# Minibinder mutations against a thioesterase-like protein

The target was a fluoroacetyl-CoA-specific thioesterase-like domain-containing protein from Corynebacterium.

Target sequence: MTLNLAENGPIKIGDTFTFEYVVPDNKAVPDLYPESELFSAMPRVFATGFFVGLIEWACMEHLKDSISDDNTISLGVGIDISHDAPATEGATLEVKVEVVGVGKRSVEWKVIVTAGDTVQGAGTHKRALISRQQFVSHANNLASQFGANELKESSK

Starting binder sequence: NEAIARVIDKLLRAYEDGSIESILEVLDELDDNPGLSEEDYFEEIDQYDPKFREFARDFIRTYRASQ

Backbone model:
Amino acid sequence: MTLNLAENGPIKIGDTFTFEYVVPDNKAVPDLYPESELFSAMPRVFATGFFVGLIEWACMEHLKDSISDDNTISLGVGIDISHDAPATEGATLEVKVEVVGVGKRSVEWKVIVTAGDTVQGAGTHKRALISRQQFVSHANNLASQFGANELKESSK
Amino acid sequence: NEAIARVIDKLLRAYEDGSIESILEVLDELDDNPGLSEEDYFEEIDQYDPKFREFARDFIRTYRASQ
């Protein structure tokens, strides 16, 4: 079926979604790349890489509530954020996202993350929607070009 | 056919840069031309070099299978 979020879609500019997350003990900077001596030597604050992933997750939860097609996946295709304050294990983060753009196959959100009164970060995130099969095929075509391993996807 | 040419131009771009944006543009163009068959595209695609031909045929087959 043809996907067109810009026409009669369930997602509207101005829609908001709020997501809470308590920082666990396994999302610190050293946990990003344990093989890196530089990362392993860092204090155990919530890593910017996982902070980006948290923003992705909040936007994915918003999409899940609005898109019910199991064969449609979303891909992070843009991220432009600041990570402005540290957080340690046990901090409760609030991710607020607001739809600022809706394309035929894409959504863009404005994002702010807070811990209590402290702004942790802010910016924008964009996700593209595509069939799982089309994306896996594309990834495998590129893997063949790079000499990398193909994705193992069950057709069952 | 102008529709077939547009699809192939977008497939060439996607083949060259591998970007998600280029892939989405191909999908948009295919969606805009539901009356064209795989054979309609393949007749023109088969005039291109073997590597592009393999990419483009696989893309269109995957698209059709997911419809």

All structures and binding outcomes here come from computer predictions of the interface, and none was measured.

## Helix 4 and the target's Q134, S137 and N141

The first candidate was S19->G/Y63->F. The binder's loop residue S19 grazed the target's H138, and Y63 in helix 4 had a backbone hydrogen bond to the target's Q134. Placed in the starting design, the pair left predicted binding about where it was. Both contacts survived, suggesting that neither hydroxyl mattered much, although the binder's D28 lost a salt bridge to the target's K104. The starting design was retained.

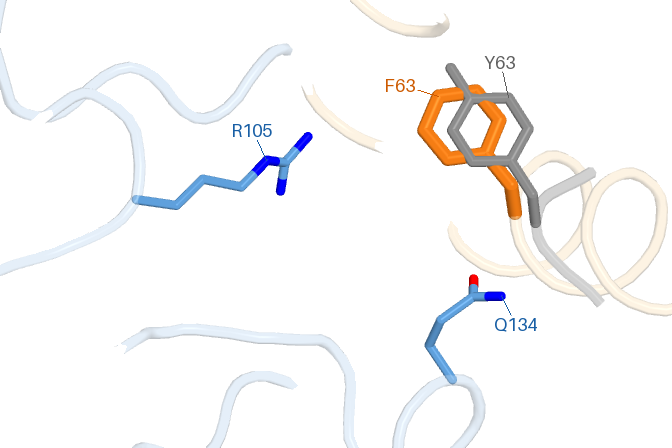
Y63->F beside the target's R105 and Q134, with the old side chain gray, the new one orange and target residues blue. The close-ups each come from a single predicted structure, whose polar contacts are dashed; some don't hold up in repeat predictions, and the text doesn't count them.

F55->L/Q67->N changed F55 in helix 4, which brushed the target's N141, and the terminal Q67, which lay loosely against the target's M1 and T2. In terms of predicted binding, this was a step backward, and it was dropped. L55 packed on N141, N67 also grazed L3, and the salt bridge to K104 passed from the binder's D28 to D31. These contacts did not clearly explain the decline.

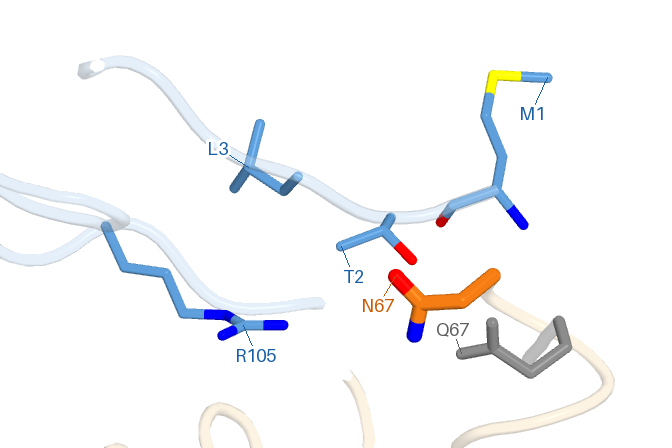
Q67->N with the target's M1, T2, L3 and R105.

In D31->Y/D58->A, the original D31 of helix 2 packed on the target's T2 and paired with R105, while D58 of helix 4 hydrogen-bonded to S137. With these mutations, affinity was expected to decrease. Y31 rested on T2 and N4 without a salt bridge, A58 made no lasting contact, and D28 lost its bridge to K104. Removing acids from the interface probably cost more than the ring returned. Neither mutation was kept.

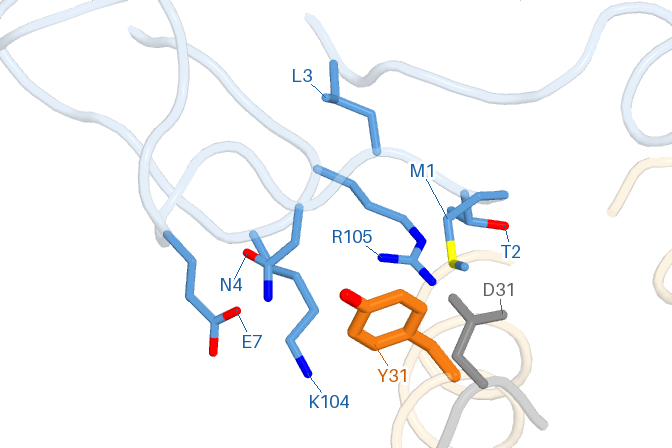
D31->Y with the target's M1 through N4, E7, K104 and R105.

E21->L/F42->L/F55->Y combined two positions without steady target contact, in helices 2 and 3, with the one that brushed N141. Adding them made no appreciable difference to modelled binding, so they were set aside. L21 and L42 stayed out of contact. Y55 hydrogen-bonded to the target's H138 and packed on H138 and N141, but these contacts brought no net gain in this combination.

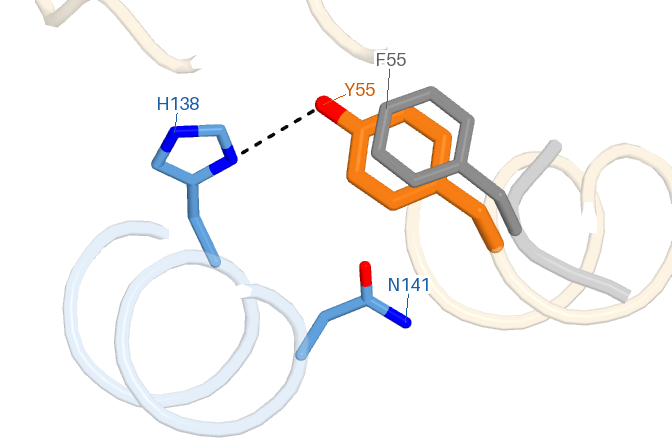
F55->Y near the target's H138 and N141.

Next came E21->L/T62->I/S66->E. E21 had no steady partner, while in helix 4, T62 packed on the target's Q133 and Q134 and S66 skimmed S131 and Q133. In this variant, predicted recognition of the target improved, and it became the best design so far.

L21 remained out of contact and I62 kept the threonine's partners. E66 hydrogen-bonded to the target's N71 and S131, and its backbone bonded to that of M1. The binder's Q67 gained a hydrogen bond to T2, and D31 replaced D32 as a salt-bridge partner of K104. The longer glutamate plausibly anchored the helix end, though its contribution was not isolated.

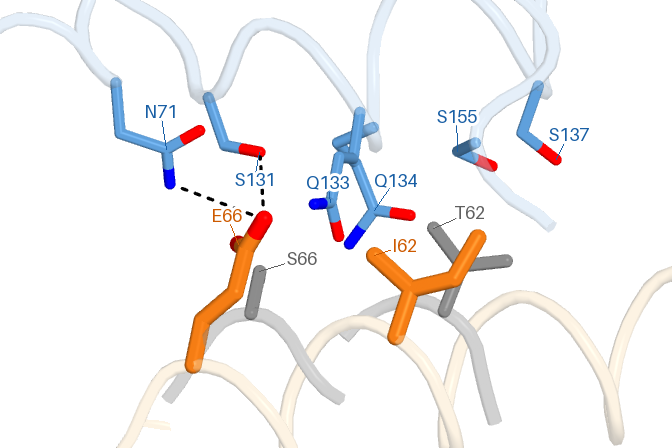
T62->I/S66->E with the target's N71, S131, Q133, Q134, S137 and S155.

## Helix 2 and the target's K104 and R105

D28->Y/F55->H replaced the helix 2 aspartate that bridged to both K104 and R105, along with F55, which now packed on N141. Placed in the best design so far, the pair shifted predicted binding sharply for the worse and was rejected. H55 still packed on N141. Y28 lay against both basic residues but could not balance their charge, and D31 lost its bridge to K104. The missing charge pairs seemed the likelier cause.

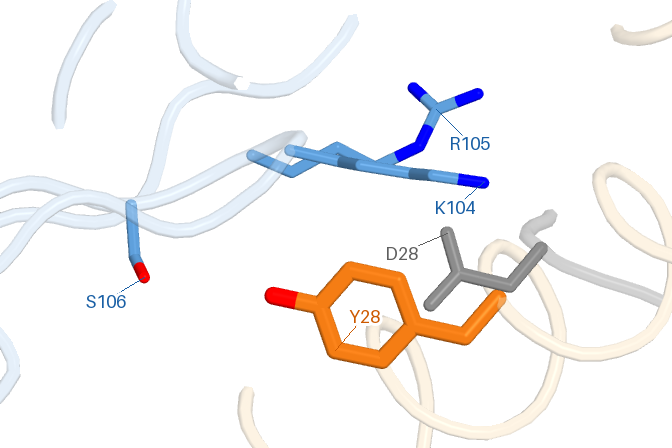
D28->Y beside the target's K104, R105 and S106.

D31->Y/F59->H/Y63->N altered D31, which packed on T2 and paired with K104 and R105, and two helix 4 aromatics: F59 rested on the target's Q134, and Y63 grazed it. For predicted binding, this was a large step backward, and it was discarded. No reliable bound arrangement emerged, so contacts could not be assigned. Losing the acid may have hurt, as may putting polar groups where aromatics could have supported the fold.

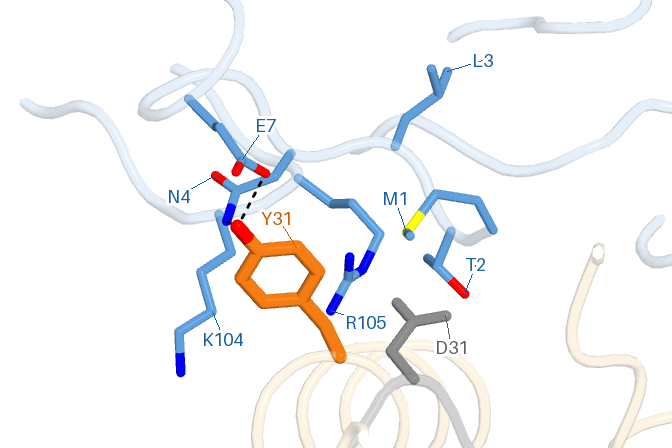
D31->Y with the target's M1 through N4, E7, K104 and R105.

Y15->H/D32->E involved two edge positions. Y15 in helix 1 lightly touched the target's N141 and Q145, and D32 in helix 2 just reached K104. Affinity was predicted to stay put. Both replacements kept the same faint contacts, consistent with a rim that tolerated similar side chains. The best design so far was unchanged.

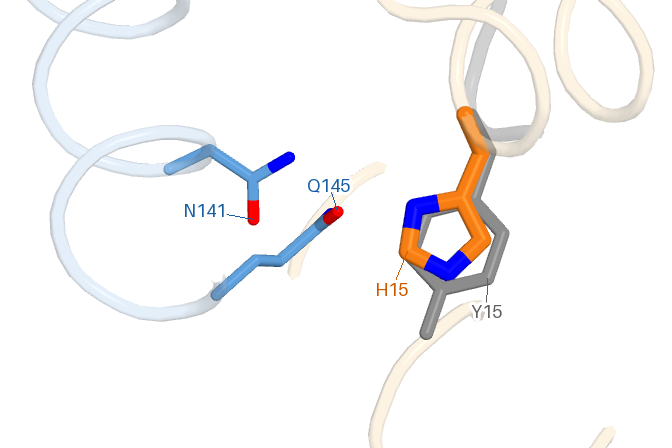
Y15->H near the target's N141 and Q145.

In L27->I/D32->S/Y63->F, the original L27 of helix 2 packed on R105, while D32 and Y63 grazed K104 and Q134, respectively. Adding these mutations was expected to weaken binding, and they were not kept. I27 packed on R105 and I130, F63 still grazed Q134, and S32 lost contact. D28 and D31 both lost their bridges to K104, and E66 its backbone bond to M1. Those indirect losses may have outweighed the added packing.

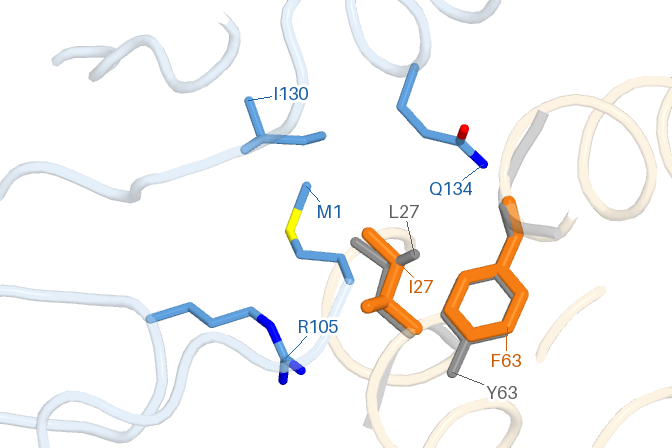
L27->I/Y63->F with the target's M1, R105, I130 and Q134.

## Helix 2 and the target's L75, I130, F135 and H138

Y15->T/I20->H/D31->L changed the edge residue Y15, the salt-bridging D31, and I20 of helix 2, which sat against the target's L75, V77 and F135. Predicted recognition was far poorer than in the best design so far, and the candidate was dropped. The binder could not be placed with confidence. A polar ring on a hydrophobic patch and a leucine facing positive charges were both plausible causes.

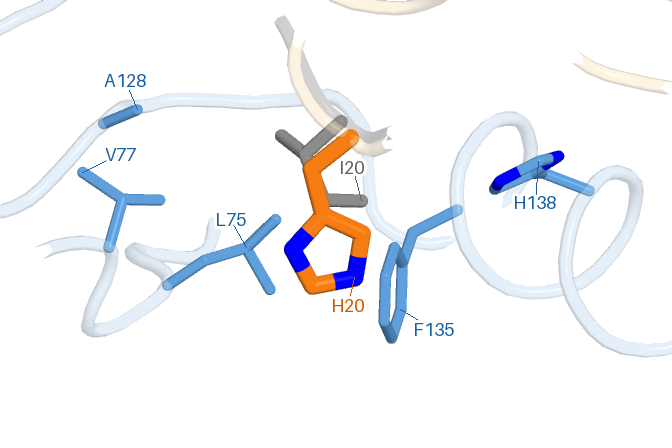
I20->H with the target's L75, V77, A128, F135 and H138.

I23->V/D58->E shortened the helix 2 residue packed on H138 and lengthened D58, which by then had no steady target contact. Together they shifted predicted binding favorably, and both were carried forward. V23 still packed on H138, E58 just reached S137, and L27 regained packing on Q134. The smaller valine may have let helix 2 settle better, but such modest contact changes left the cause uncertain.

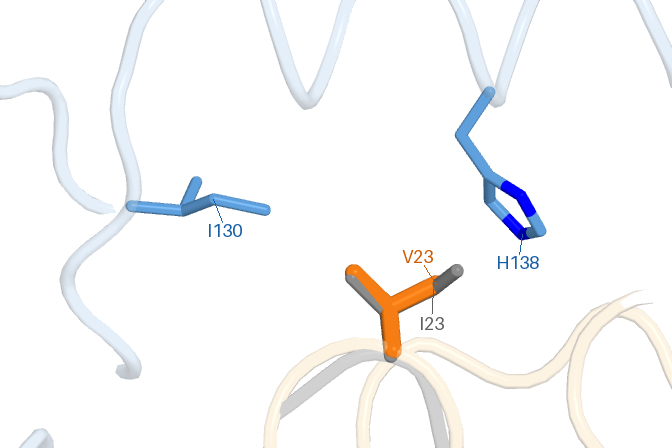
I23->V beside the target's I130 and H138.

I20->R/E66->D changed the isoleucine on the hydrophobic patch and the glutamate bonded to M1, N71 and S131. In terms of computed binding, this was a major setback, and it was rejected. R20 hydrogen-bonded to the backbone of the target's G76 but gave up the packing on L75, V77 and F135. D66 held N71 and S131 but lost M1, and D31 lost its bridge to K104. Placing a charge at the nonpolar patch was probably costly, although the shorter acid may have contributed.

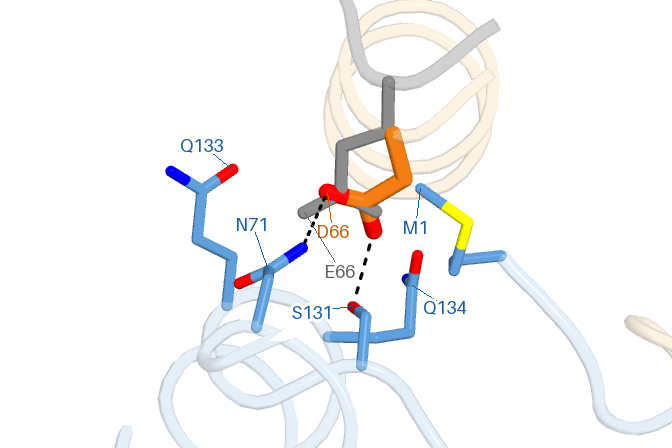
E66->D with the target's M1, N71, S131, Q133 and Q134.

In A14->S/L24->W, A14 of helix 1 grazed H138, and L24 of helix 2 packed on R105 and I130. Affinity was predicted to fall, so neither mutation was kept. S14 behaved like the alanine. W24 packed on R105 and A128 and hydrogen-bonded to the backbone of the target's L129. However, I20 lost L75, and L27 lost R105 and I130, suggesting that the bulky ring displaced its neighbors.

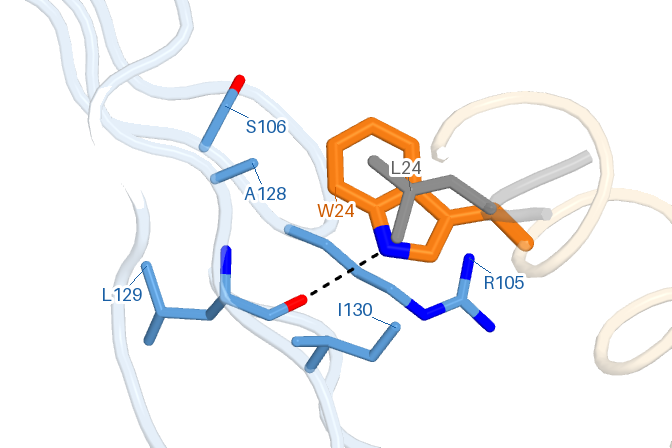
L24->W among the target's R105, S106, A128, L129 and I130.

## The target's Q133 to N141 helix and the surrounding surface

S22->D/F55->Y paired a helix 2 serine that had no steady target contact with the phenylalanine packed on N141. Adding them was predicted to tighten binding, and this became the best design so far. D22 stayed out of contact, while Y55 again hydrogen-bonded to H138 and packed on H138 and N141. The hydroxyl offered a plausible explanation, but the same tyrosine had been part of a neutral candidate earlier, so the accompanying mutations or the changed background probably mattered too.

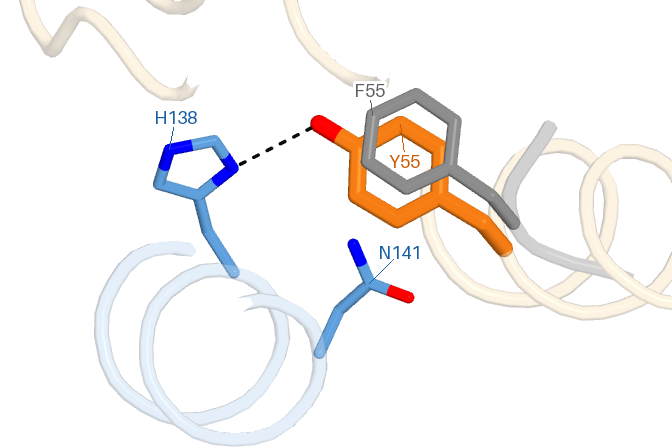
F55->Y near the target's H138 and N141.

L27->F/I62->V/E66->M changed L27, packed on R105, I130 and Q134; I62, packed on Q133 and Q134; and the hydrogen-bonding E66. Modelled recognition of the target was much poorer, and the candidate was discarded. F27 and V62 kept the same partners, but M66 only packed on N71 and Q133. The binder's Y15 and F59 also lost packing, though Y63 gained hydrogen bonds. Methionine could not reproduce the glutamate's polar contacts, which likely explained part of the drop.

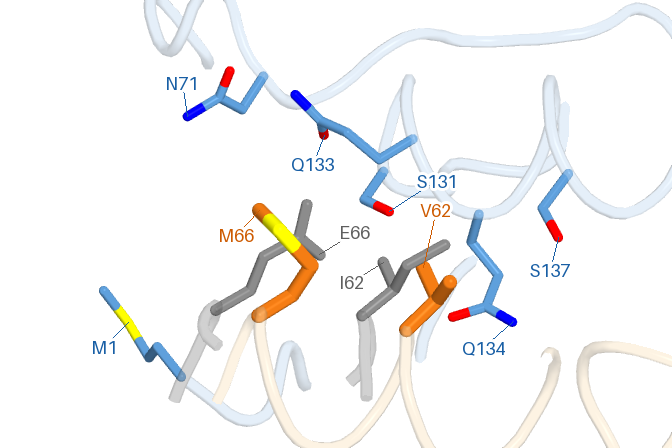
E66->M/I62->V with the target's M1, N71, S131, Q133, Q134 and S137.

V23->L/D31->Q enlarged the valine on H138 and neutralized the aspartate that touched T2 and paired with K104 and R105. Placed in the best design so far, they shifted predicted binding unfavorably and were dropped. L23 packed on I130 as well as H138, while Q31 made only a hydrogen bond to R105. That bond was probably a poor substitute for salt bridges, in keeping with the other candidates that removed D31.

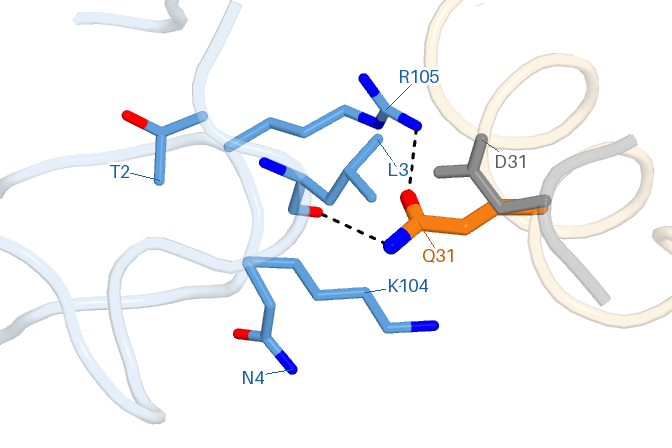
D31->Q with the target's T2, L3, N4, K104 and R105.

S37->T/D46->A changed a loop residue and a helix 3 residue, neither in steady contact with the target. For predicted binding, this was neither a gain nor a loss. Both replacements also stayed clear of the target, which probably explained the lack of effect. They were not carried forward.

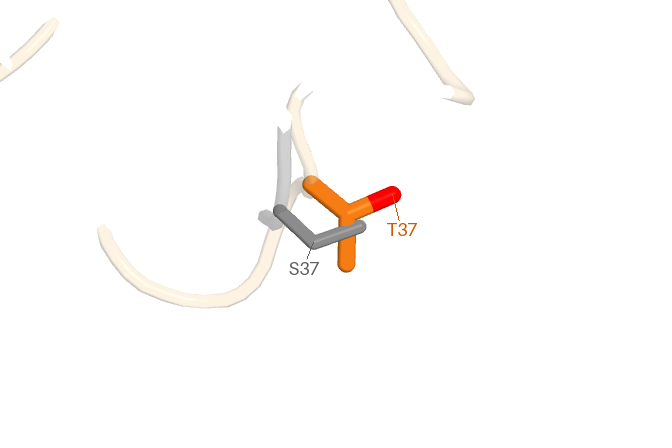
S37->T, with no target residue near enough to be drawn.

## What the predictions favor

The best design overall carried E21->L/S22->D/I23->V/F55->Y/D58->E/T62->I/S66->E. Its interface was modelled with confidence, and its predicted binding was far better than that of the starting design.

Final binder sequence: NEAIARVIDKLLRAYEDGSILDVLEVLDELDDNPGLSEEDYFEEIDQYDPKFREYAREFIRIYRAEQ

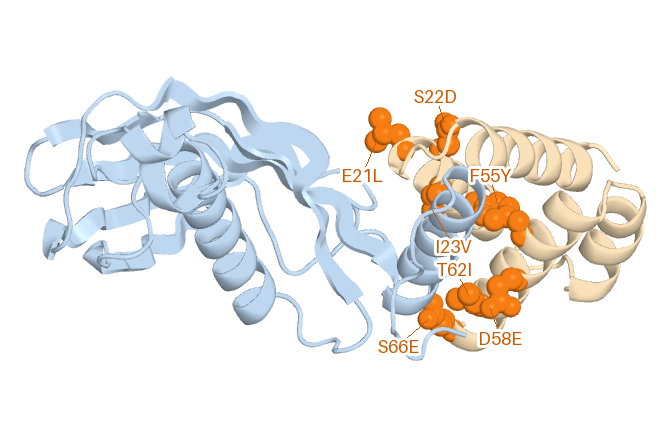
The whole final complex, with the target pale blue, the binder pale orange and side chains that differ from the start as orange spheres.

On the binder's helix 2, the predictions favored acids at 28 and 31, facing the target's K104 and R105. They also favored aliphatic side chains: I20 on the target's L75 and F135, V23 on H138, L24 on R105, and L27 on R105, I130 and Q134.

On helix 4, they favored Y55 against the target's H138 and N141, nonpolar F59 and I62 around Q133 and Q134, and E66 hydrogen-bonding to N71 and S131. Similar side chains appeared to be tolerated at the binder's edge positions 15 and 32.

The predictions argued against neutralizing 28 or 31, putting a polar or charged residue at 20, crowding 24 or 27 with aromatic rings, and making 66 nonpolar. Every candidate combined mutations, so these preferences are inferences from groups of changes.